Tuning a minibinder against 5-hydroxyisourate hydrolase

The target is 5-hydroxyisourate hydrolase from the Acinetobacter calcoaceticus/baumannii complex.

Target sequence: MQLETFNQLASSQARLVLQACVHIPTWVSELIQKRPSSLKSGDSIMAGISTHILSASLGEPATQVLVKLFEETSHGYILIDEQFTDADGRIQAFNVDSFIRGHYQLVFEVADYFQALNTNSFYPRVCIDFKVNDIHQHYHVPLLISPFSYSTYRGS

Starting binder: SSELRKRYVRVLRRLLRRFGFSDDEKEGGKTLEEYAEEFGERLIAAKTDEEREAILKELYELLKPKNKEYAEKYGPDYALTYEDVIEIMKQ

In silico complex, binder last:
């Protein structure tokens, strides 16, 4: 890859970052909020942790992204589970063995994703810490990614 | 059954690791794996709810000092109660 090509990508990425900071497009909001029918079957949504990754720069789900779930403790981070996002960019439920109140961290291996696309990117990984204080709730933590920017929030 | 024992031991390992037990060092003379296997075997052998409750109270007392340390760092809402330990083992 030539230096000129790299500089062109950086300019595109700066524009995408500004667009993401202004607002989340409607199609992105609808994709993030939509849940698969199988998760809603029965009387309630199962308690646990899920995620959904969308590429804002490509306008599509980010598939085959490795995501690791850790629990933070005073003695370090403990790996609970790890999975690749599916064709819809989702991990429906991490395997937590037993759901315990605590501080958790999702680690998204986004550099490998962009490298597979021959795209220069800024973050080696994205780490998102969040709290679980009610084990009867479902915690959906989506990620919107671009090569040089990301956004997250608690979804539903 | 063998599957229930495996589940108990798996959940016990997770719970003990959260509180800093390891196989590299002993706490109270035992490693993480020794505690997990012993409590798991005792829970399987228990024939009454009272026996299971006594075992879970022992587990809670083992965890209590570390549970206090955890709550001091992360806030009182993250201290596990005895009822939380029961629920964790039942999931």
């Amino acid at each position: 890859m030539q230096l000129e090509t790299f500089n062109q990508l950086a300019s595109s990425q700066a524009r995408l970052v500004l667009q993401a900071c202004v607002h989340i497009p409607t199609w992105v909001s609808e994709l993030i909020q939509k849940r698969p029918s199988s998760l809603k079957s029965g009387d309630s949504i199962m308690a646990g942790i899920s995620t959904h990754i969308l590429s804002a720069s490509l306008g599509e789900p980010a598939t085959q992204v490795l995501v690791k779930l850790f629990e933070e403790t005073s003695h370090g981070y403990i790996l609970i589970d790890e999975q690749f996002t599916d064709a819809d960019g989702r991990i429906q439920a991490f395997n937590v063995d037993s759901f315990i109140r605590g501080h958790y961290q999702l680690v998204f291996e986004v550099a490998d994703y962009f490298q597979a696309l021959n795209t220069n990117s800024f973050y080696p990984r994205v780490c998102i810490d969040f709290k679980v204080n009610d084990i009867h709730q479902h915690y959906h933590v989506p990620l919107l990614i671009s090569p040089f920017s990301y956004s997250t929030y608690r979804g539903s | 059954s063998s599957e229930l024992r495996k589940r108990y031991v798996r959940v016990l390992r997770r719970l003990l690791r959260r509180f800093g037990f390891s196989d590299d060092e002993k706490e109270g003379g035992k490693t993480l794996e020794e505690y997990a296997e012993e409590f798991g075997e005792r829970l399987i052998a228990a024939k009454t709810d009272e026996e299971r409750e006594a075992i879970l109270k022992e587990l809670y007392e083992l965890l209590k000092p570390k549970n206090k340390e955890y709550a001091e760092k992360y806030g009182p809402d993250y201290a596990l109660t005895y009822e939380d330990v029961i629920e964790i083992m039942k999931q």

All structures and mutation effects here are inferred from computational predictions, not measured.

1. The binder's aspartate 77 goes to glutamate and its aspartate 84 to asparagine. Both meet target Arg101, loop residue Asp77 through its backbone and Asp84, in helix 4, through a salt bridge. Predicted binding is reduced. Glu77 keeps the backbone bond, but neutral Asn84 offers only a hydrogen bond, so the lost charge pairing is a likely cost.

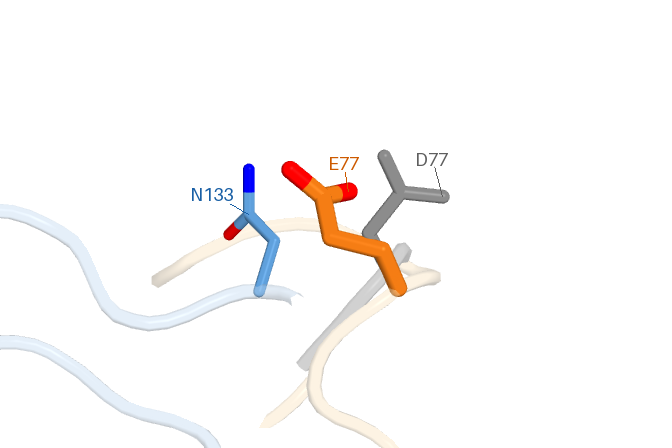
Aspartate 77 to glutamate near target Asn133, with the old side chain gray, the new one orange and target residues blue. Dashes in these pictures mark polar contacts in a single prediction; the text goes by what most predictions agree on, which may be fewer bonds.

2. Valine 11, which rests against target Ser98 from helix 1, becomes serine, and the salt-bridging aspartate 84 becomes glutamate. The pair reduces predicted binding. Ser11 hydrogen-bonds to Ser98 and Glu84 keeps the bridge, but the binder shifts and its Ile88 loses a backbone bond to Ser98. Either mutation could be responsible.

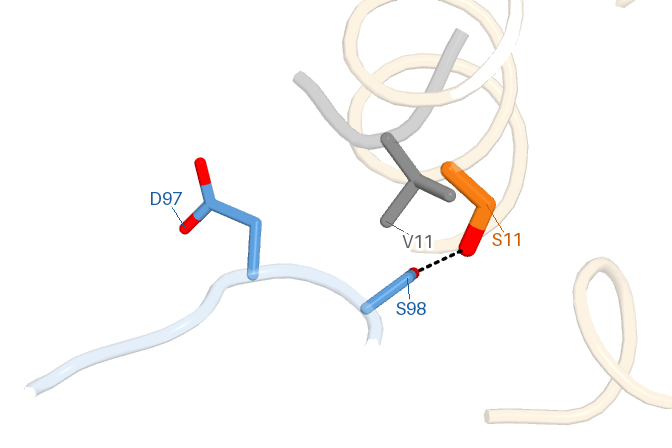
Valine 11 to serine, with target Asp97 and Ser98.

3. This step changes arginine 14 to phenylalanine, isoleucine 88 to glutamine and glutamine 91 to isoleucine. On the target, Arg14 pairs with Glu71, lies against Ile80 and Ile100, and hydrogen-bonds to Tyr104 and the Val96 backbone. Ile88 touches Ser98 and Ile100, and Gln91 touches Ser98 and Phe99. Predicted binding is sharply reduced. Gln88 adds hydrogen bonds, but Ile91 disengages and Phe14 makes only packing contacts, probably a poor substitute for arginine's polar network.

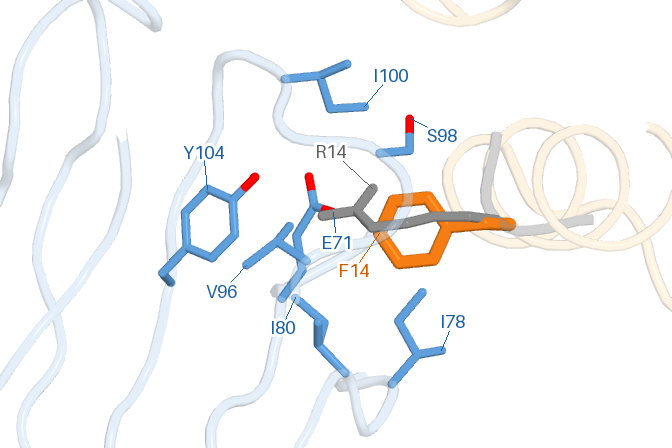
Arginine 14 to phenylalanine, with target residues including Glu71, Ile80, Ile100 and Tyr104.

4. Valine 9, with no lasting target contact, becomes glutamate, and aspartate 77 again becomes glutamate. Predicted binding is essentially unchanged, and the starting design remains the running best. Glu9 makes no contact either, and Glu77 retains its backbone bond to target Arg101. That tolerance points toward Asn84 as the problem in step 1.

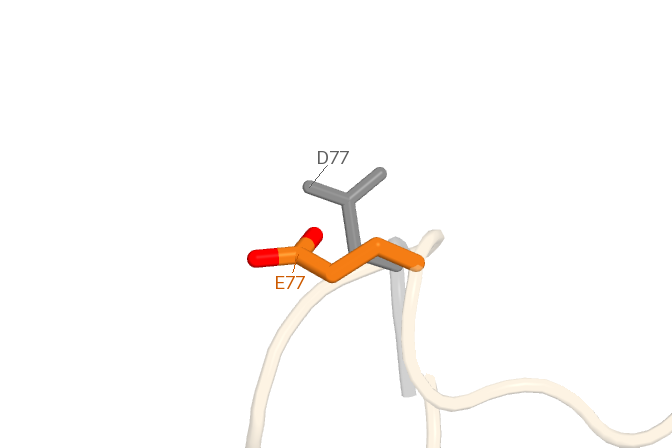
Aspartate 77 to glutamate, with no target residue close enough to draw.

5. Valine 11 goes to alanine, arginine 14 to lysine and aspartate 84 to glutamate, altering the partners of target Ser98, Glu71 and Arg101 respectively. Predicted binding is greatly reduced, and the complex cannot be modelled reliably. Every charge is preserved, so charge alone seems insufficient; lysine may miss arginine's broad, hydrogen-bonding tip.

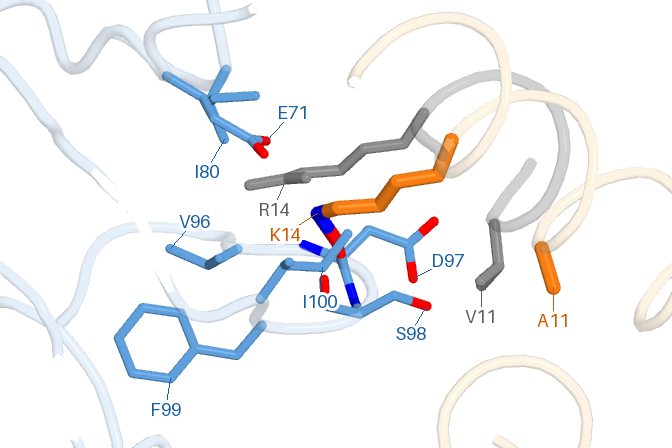
Arginine 14 to lysine and valine 11 to alanine, with target residues including Glu71, Ser98 and Ile100.

6. Arginine 17, lying against target Ile78, becomes leucine, and tyrosine 74 becomes phenylalanine. From helix 3, Tyr74 covers target Glu72, Thr73 and His103 and hydrogen-bonds to the Thr73 backbone. Predicted binding is improved, and both mutations enter the running best. Phe74 keeps the packing without the hydroxyl, while Leu17 plausibly suits greasy Ile78 better than a charged residue does. The binder's Arg14 also gains a bond to the target's Ser98 backbone.

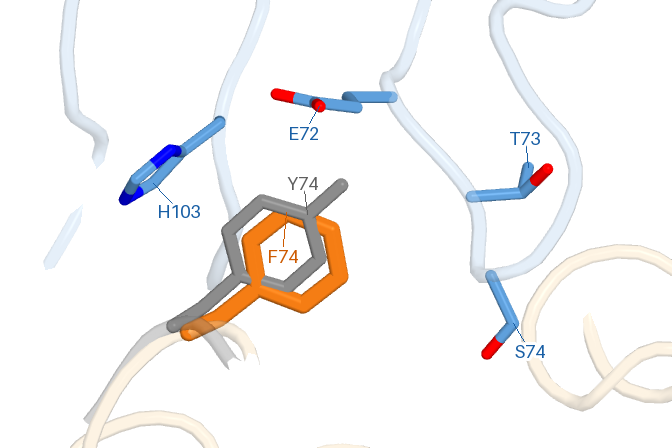
Tyrosine 74 to phenylalanine, with target Glu72, Thr73, Ser74 and His103.

7. Arginine 13 in helix 1 changes to leucine, and isoleucine 55 in helix 3 to valine. Neither has a steady target contact. The result is improved predicted binding, so both are carried forward. Val55 still makes no contact, whereas Leu13 settles against target Trp27, a hydrophobic pairing that may explain the gain.

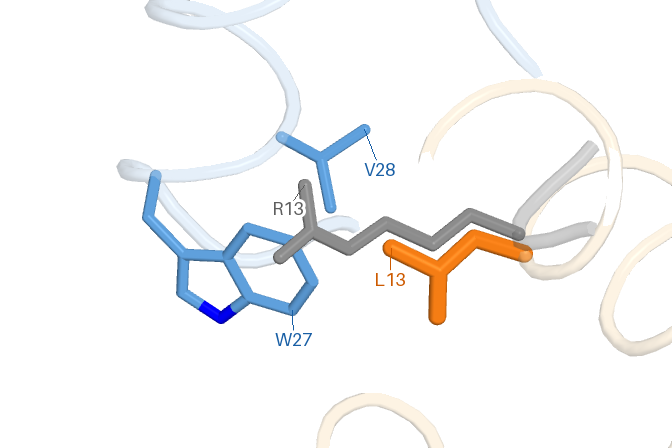
Arginine 13 to leucine near target Trp27 and Val28, with the old binder laid onto the new pose.

8. Arginine 14 becomes isoleucine, glutamate 33 tyrosine and glutamine 91 isoleucine. Arg14 holds its network around target Glu71, Glu33 in helix 2 hydrogen-bonds to target Trp27, and Gln91 bonds to the target's Phe99 backbone. Predicted binding is heavily reduced, with no trustworthy pose. Isoleucine cannot make those side-chain bonds at either position, a possible cause.

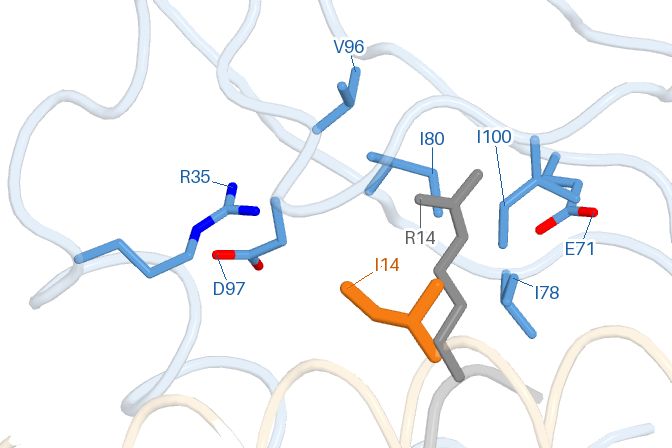
Arginine 14 to isoleucine, laid onto the earlier pose, with target residues including Glu71, Ile80 and Ile100.

9. Arginine 14 goes to phenylalanine, tyrosine 78 to arginine and glutamine 91 to histidine. Arg14 and Gln91 sit as before, and loop residue Tyr78 lies across target Arg101, Gly102, His103 and Asn133. Again, predicted binding is greatly reduced. Arg78 finds a salt bridge to target Glu72, but His91 lets go and Phe14 only leans on target Val28 and Ile80. Losing the Arg14 network is a recurring suspect.

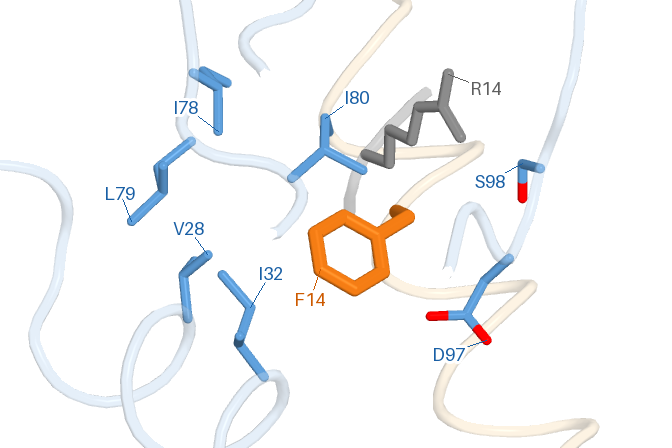
Arginine 14 to phenylalanine, with target residues including Val28, Ile78 and Ile80.

10. The mutations are glutamate 33 to leucine, tyrosine 70 to phenylalanine and isoleucine 88 to methionine. On the target, Glu33 meets Trp27, Tyr70 touches Thr73 and bonds to the Glu72 backbone, and Ile88 meets Ser98 and Ile100. Together they leave predicted binding much reduced. Leu33 leaves Trp27 and Phe70 drops the hydrogen bond. Met88 keeps its contacts, but the binder's Leu80 slips off Ile100, perhaps crowded by the longer side chain. No single cause is isolated.

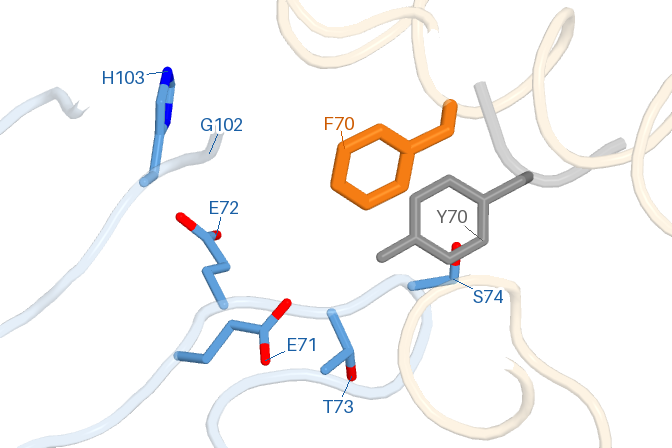
Tyrosine 70 to phenylalanine, with target residues including Glu72 and Thr73.

11. Glutamate 3, which grazes target Pro36, becomes lysine. Leucine 13, on target Trp27, becomes histidine, and phenylalanine 74, on target Glu72, Thr73 and His103, becomes leucine. Predicted binding is reduced. None of the new residues holds a steady contact, and Leu74 may be too small to replace the ring.

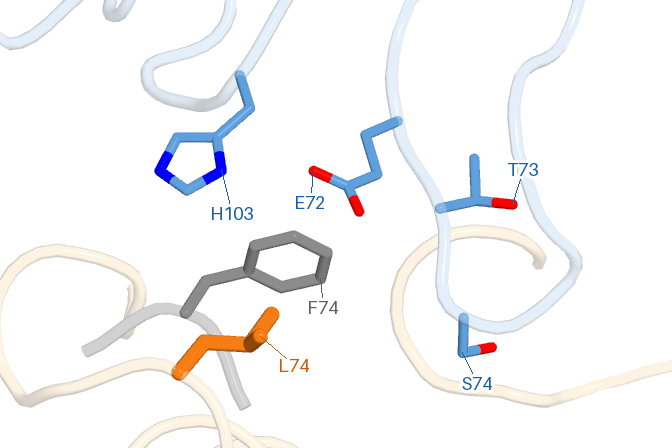
Phenylalanine 74 to leucine, with target Glu72, Thr73, Ser74 and His103.

12. Valine 11 changes to threonine, tyrosine 70 to histidine and lysine 73 to asparagine. Val11 brushes target Asp97 and Ser98, Tyr70 meets target Glu72 and Thr73, and Lys73 bonds to the target's Ser74 backbone. This combination improves predicted binding and becomes the running best. Thr11 remains peripheral and His70 disengages, so the tyrosine's bond appears dispensable. Asn73 hydrogen-bonds to Ser74, and the binder's Leu17 gains a backbone bond there too, suggesting a better fit against this loop.

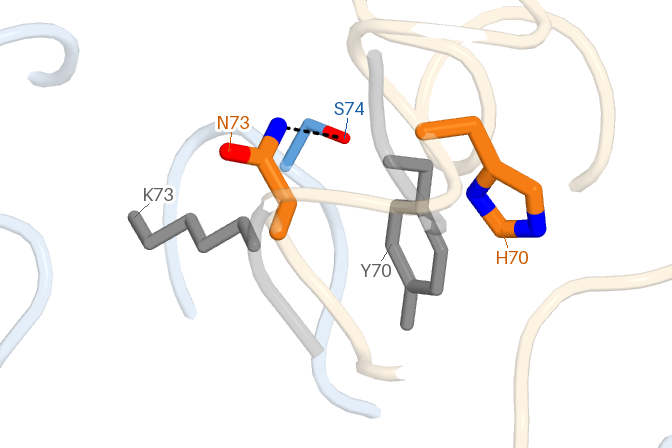
Tyrosine 70 to histidine and lysine 73 to asparagine near target Ser74, with the old binder laid onto the new pose.

13. Tyrosine 78, spread over target Arg101 to His103, Lys131 and Asn133, becomes glycine. Valine 85, without a steady target contact, becomes isoleucine. A large reduction in predicted binding follows. Neither new residue engages the target, and the binder shifts. The missing ring may contribute, though the bulkier Ile85 could also matter.

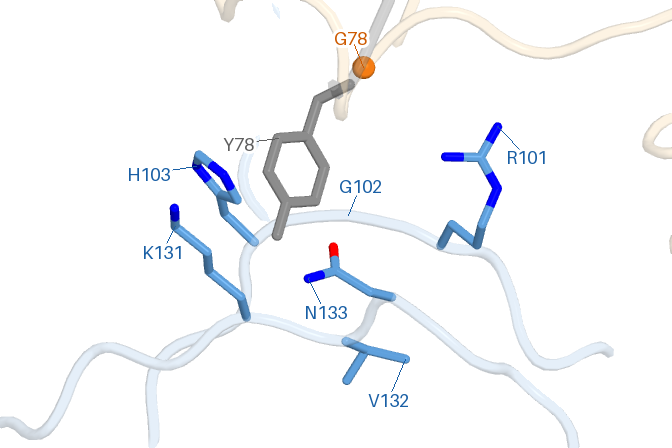
Tyrosine 78 to glycine, with target Arg101, Gly102, His103, Lys131 and Asn133.

14. Leucine 13 goes to alanine, leucine 15 to lysine and phenylalanine 74 to threonine. Leu13 now lacks a steady contact, Leu15 skims target Ile100, and Phe74 rests on target Glu72 and Thr73. Predicted binding is severely reduced, and no dependable pose emerges. Removing the ring or placing a charge beside Ile100 could each be to blame.

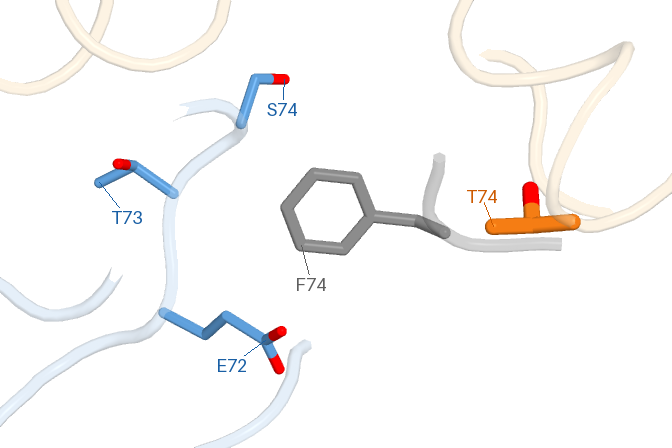
Phenylalanine 74 to threonine, laid onto the earlier pose, with target Glu72, Thr73 and Ser74.

15. Aspartate 23, a loop residue with no regular target contact, becomes proline, and tyrosine 78 again becomes glycine, at the patch around target His103. Predicted binding is about the same, so neither is kept. Gly78 only brushes target Arg101, while Pro23 nestles against target Ile24, Pro25 and His75. This new packing may offset the lost ring, or Ile85 may have caused much of the drop in step 13.

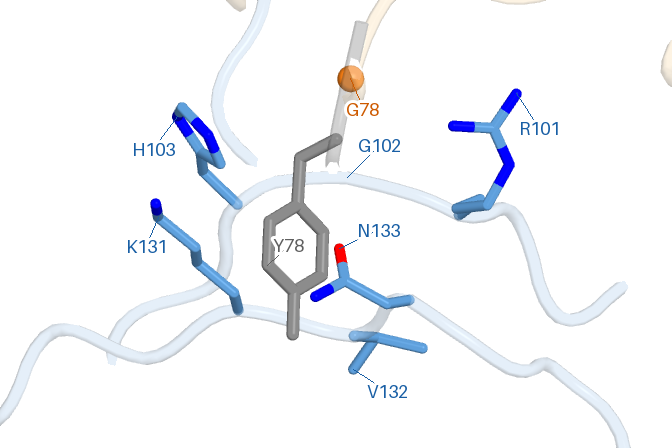
Tyrosine 78 to glycine, with target residues including Arg101, His103 and Asn133.

16. Phenylalanine 19, lightly touching target Ser74, becomes valine, and asparagine 73, hydrogen-bonded to that serine, becomes glycine. Predicted binding is strongly reduced. Val19 keeps its light touch, but Gly73 makes no contact, and the binder's Leu17 and Phe74 lose their hold on target Ser74, Glu72 and Thr73. Glycine may loosen helix 3, or the smaller valine may unsettle the binder's own packing.

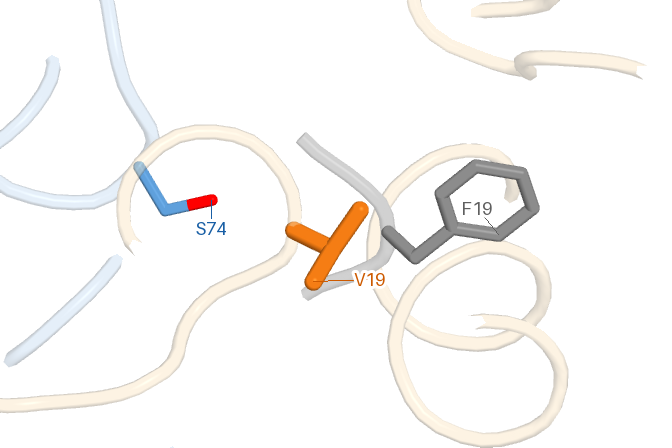
Phenylalanine 19 to valine, with target Ser74.

The overall best is the design from step 12, which also carries the mutations from steps 6 and 7. Its interface is confidently modelled, and its predicted binding is greatly improved over the start.

Final binder: SSELRKRYVRTLLRLLLRFGFSDDEKEGGKTLEEYAEEFGERLIAAKTDEEREAVLKELYELLKPKNKEHAENFGPDYALTYEDVIEIMKQ

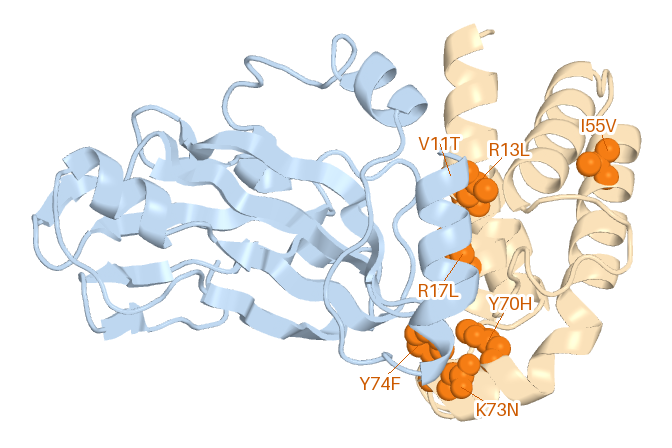
The final complex, with the target pale blue, the binder pale orange and side chains that differ from the start as orange spheres.

The predictions favor arginine at binder position 14, pairing with target Glu71 while packing on Ile80 and Ile100. Every replacement came with a large predicted loss, although none was tried alone. They also favor aspartate at 84 facing target Arg101, and keeping Ile88 and Gln91 along the target's Ser98 to Ile100. The binder's Arg7 and Arg10 hold target Asp97, and its backbone at 77 and 79 bonds to Arg101.

Around the target's Glu72 to His75, the preferred binder has leucine at 17, hydrogen-bonding asparagine at 73 and an aromatic ring at 74. Leucine also appears to suit position 13, and Tyr78 is worth keeping unless other packing replaces it. The changes to avoid, on these predictions, are replacing Arg14, neutralizing Asp84, shrinking Phe74, and stripping back Phe19 and Asn73 together.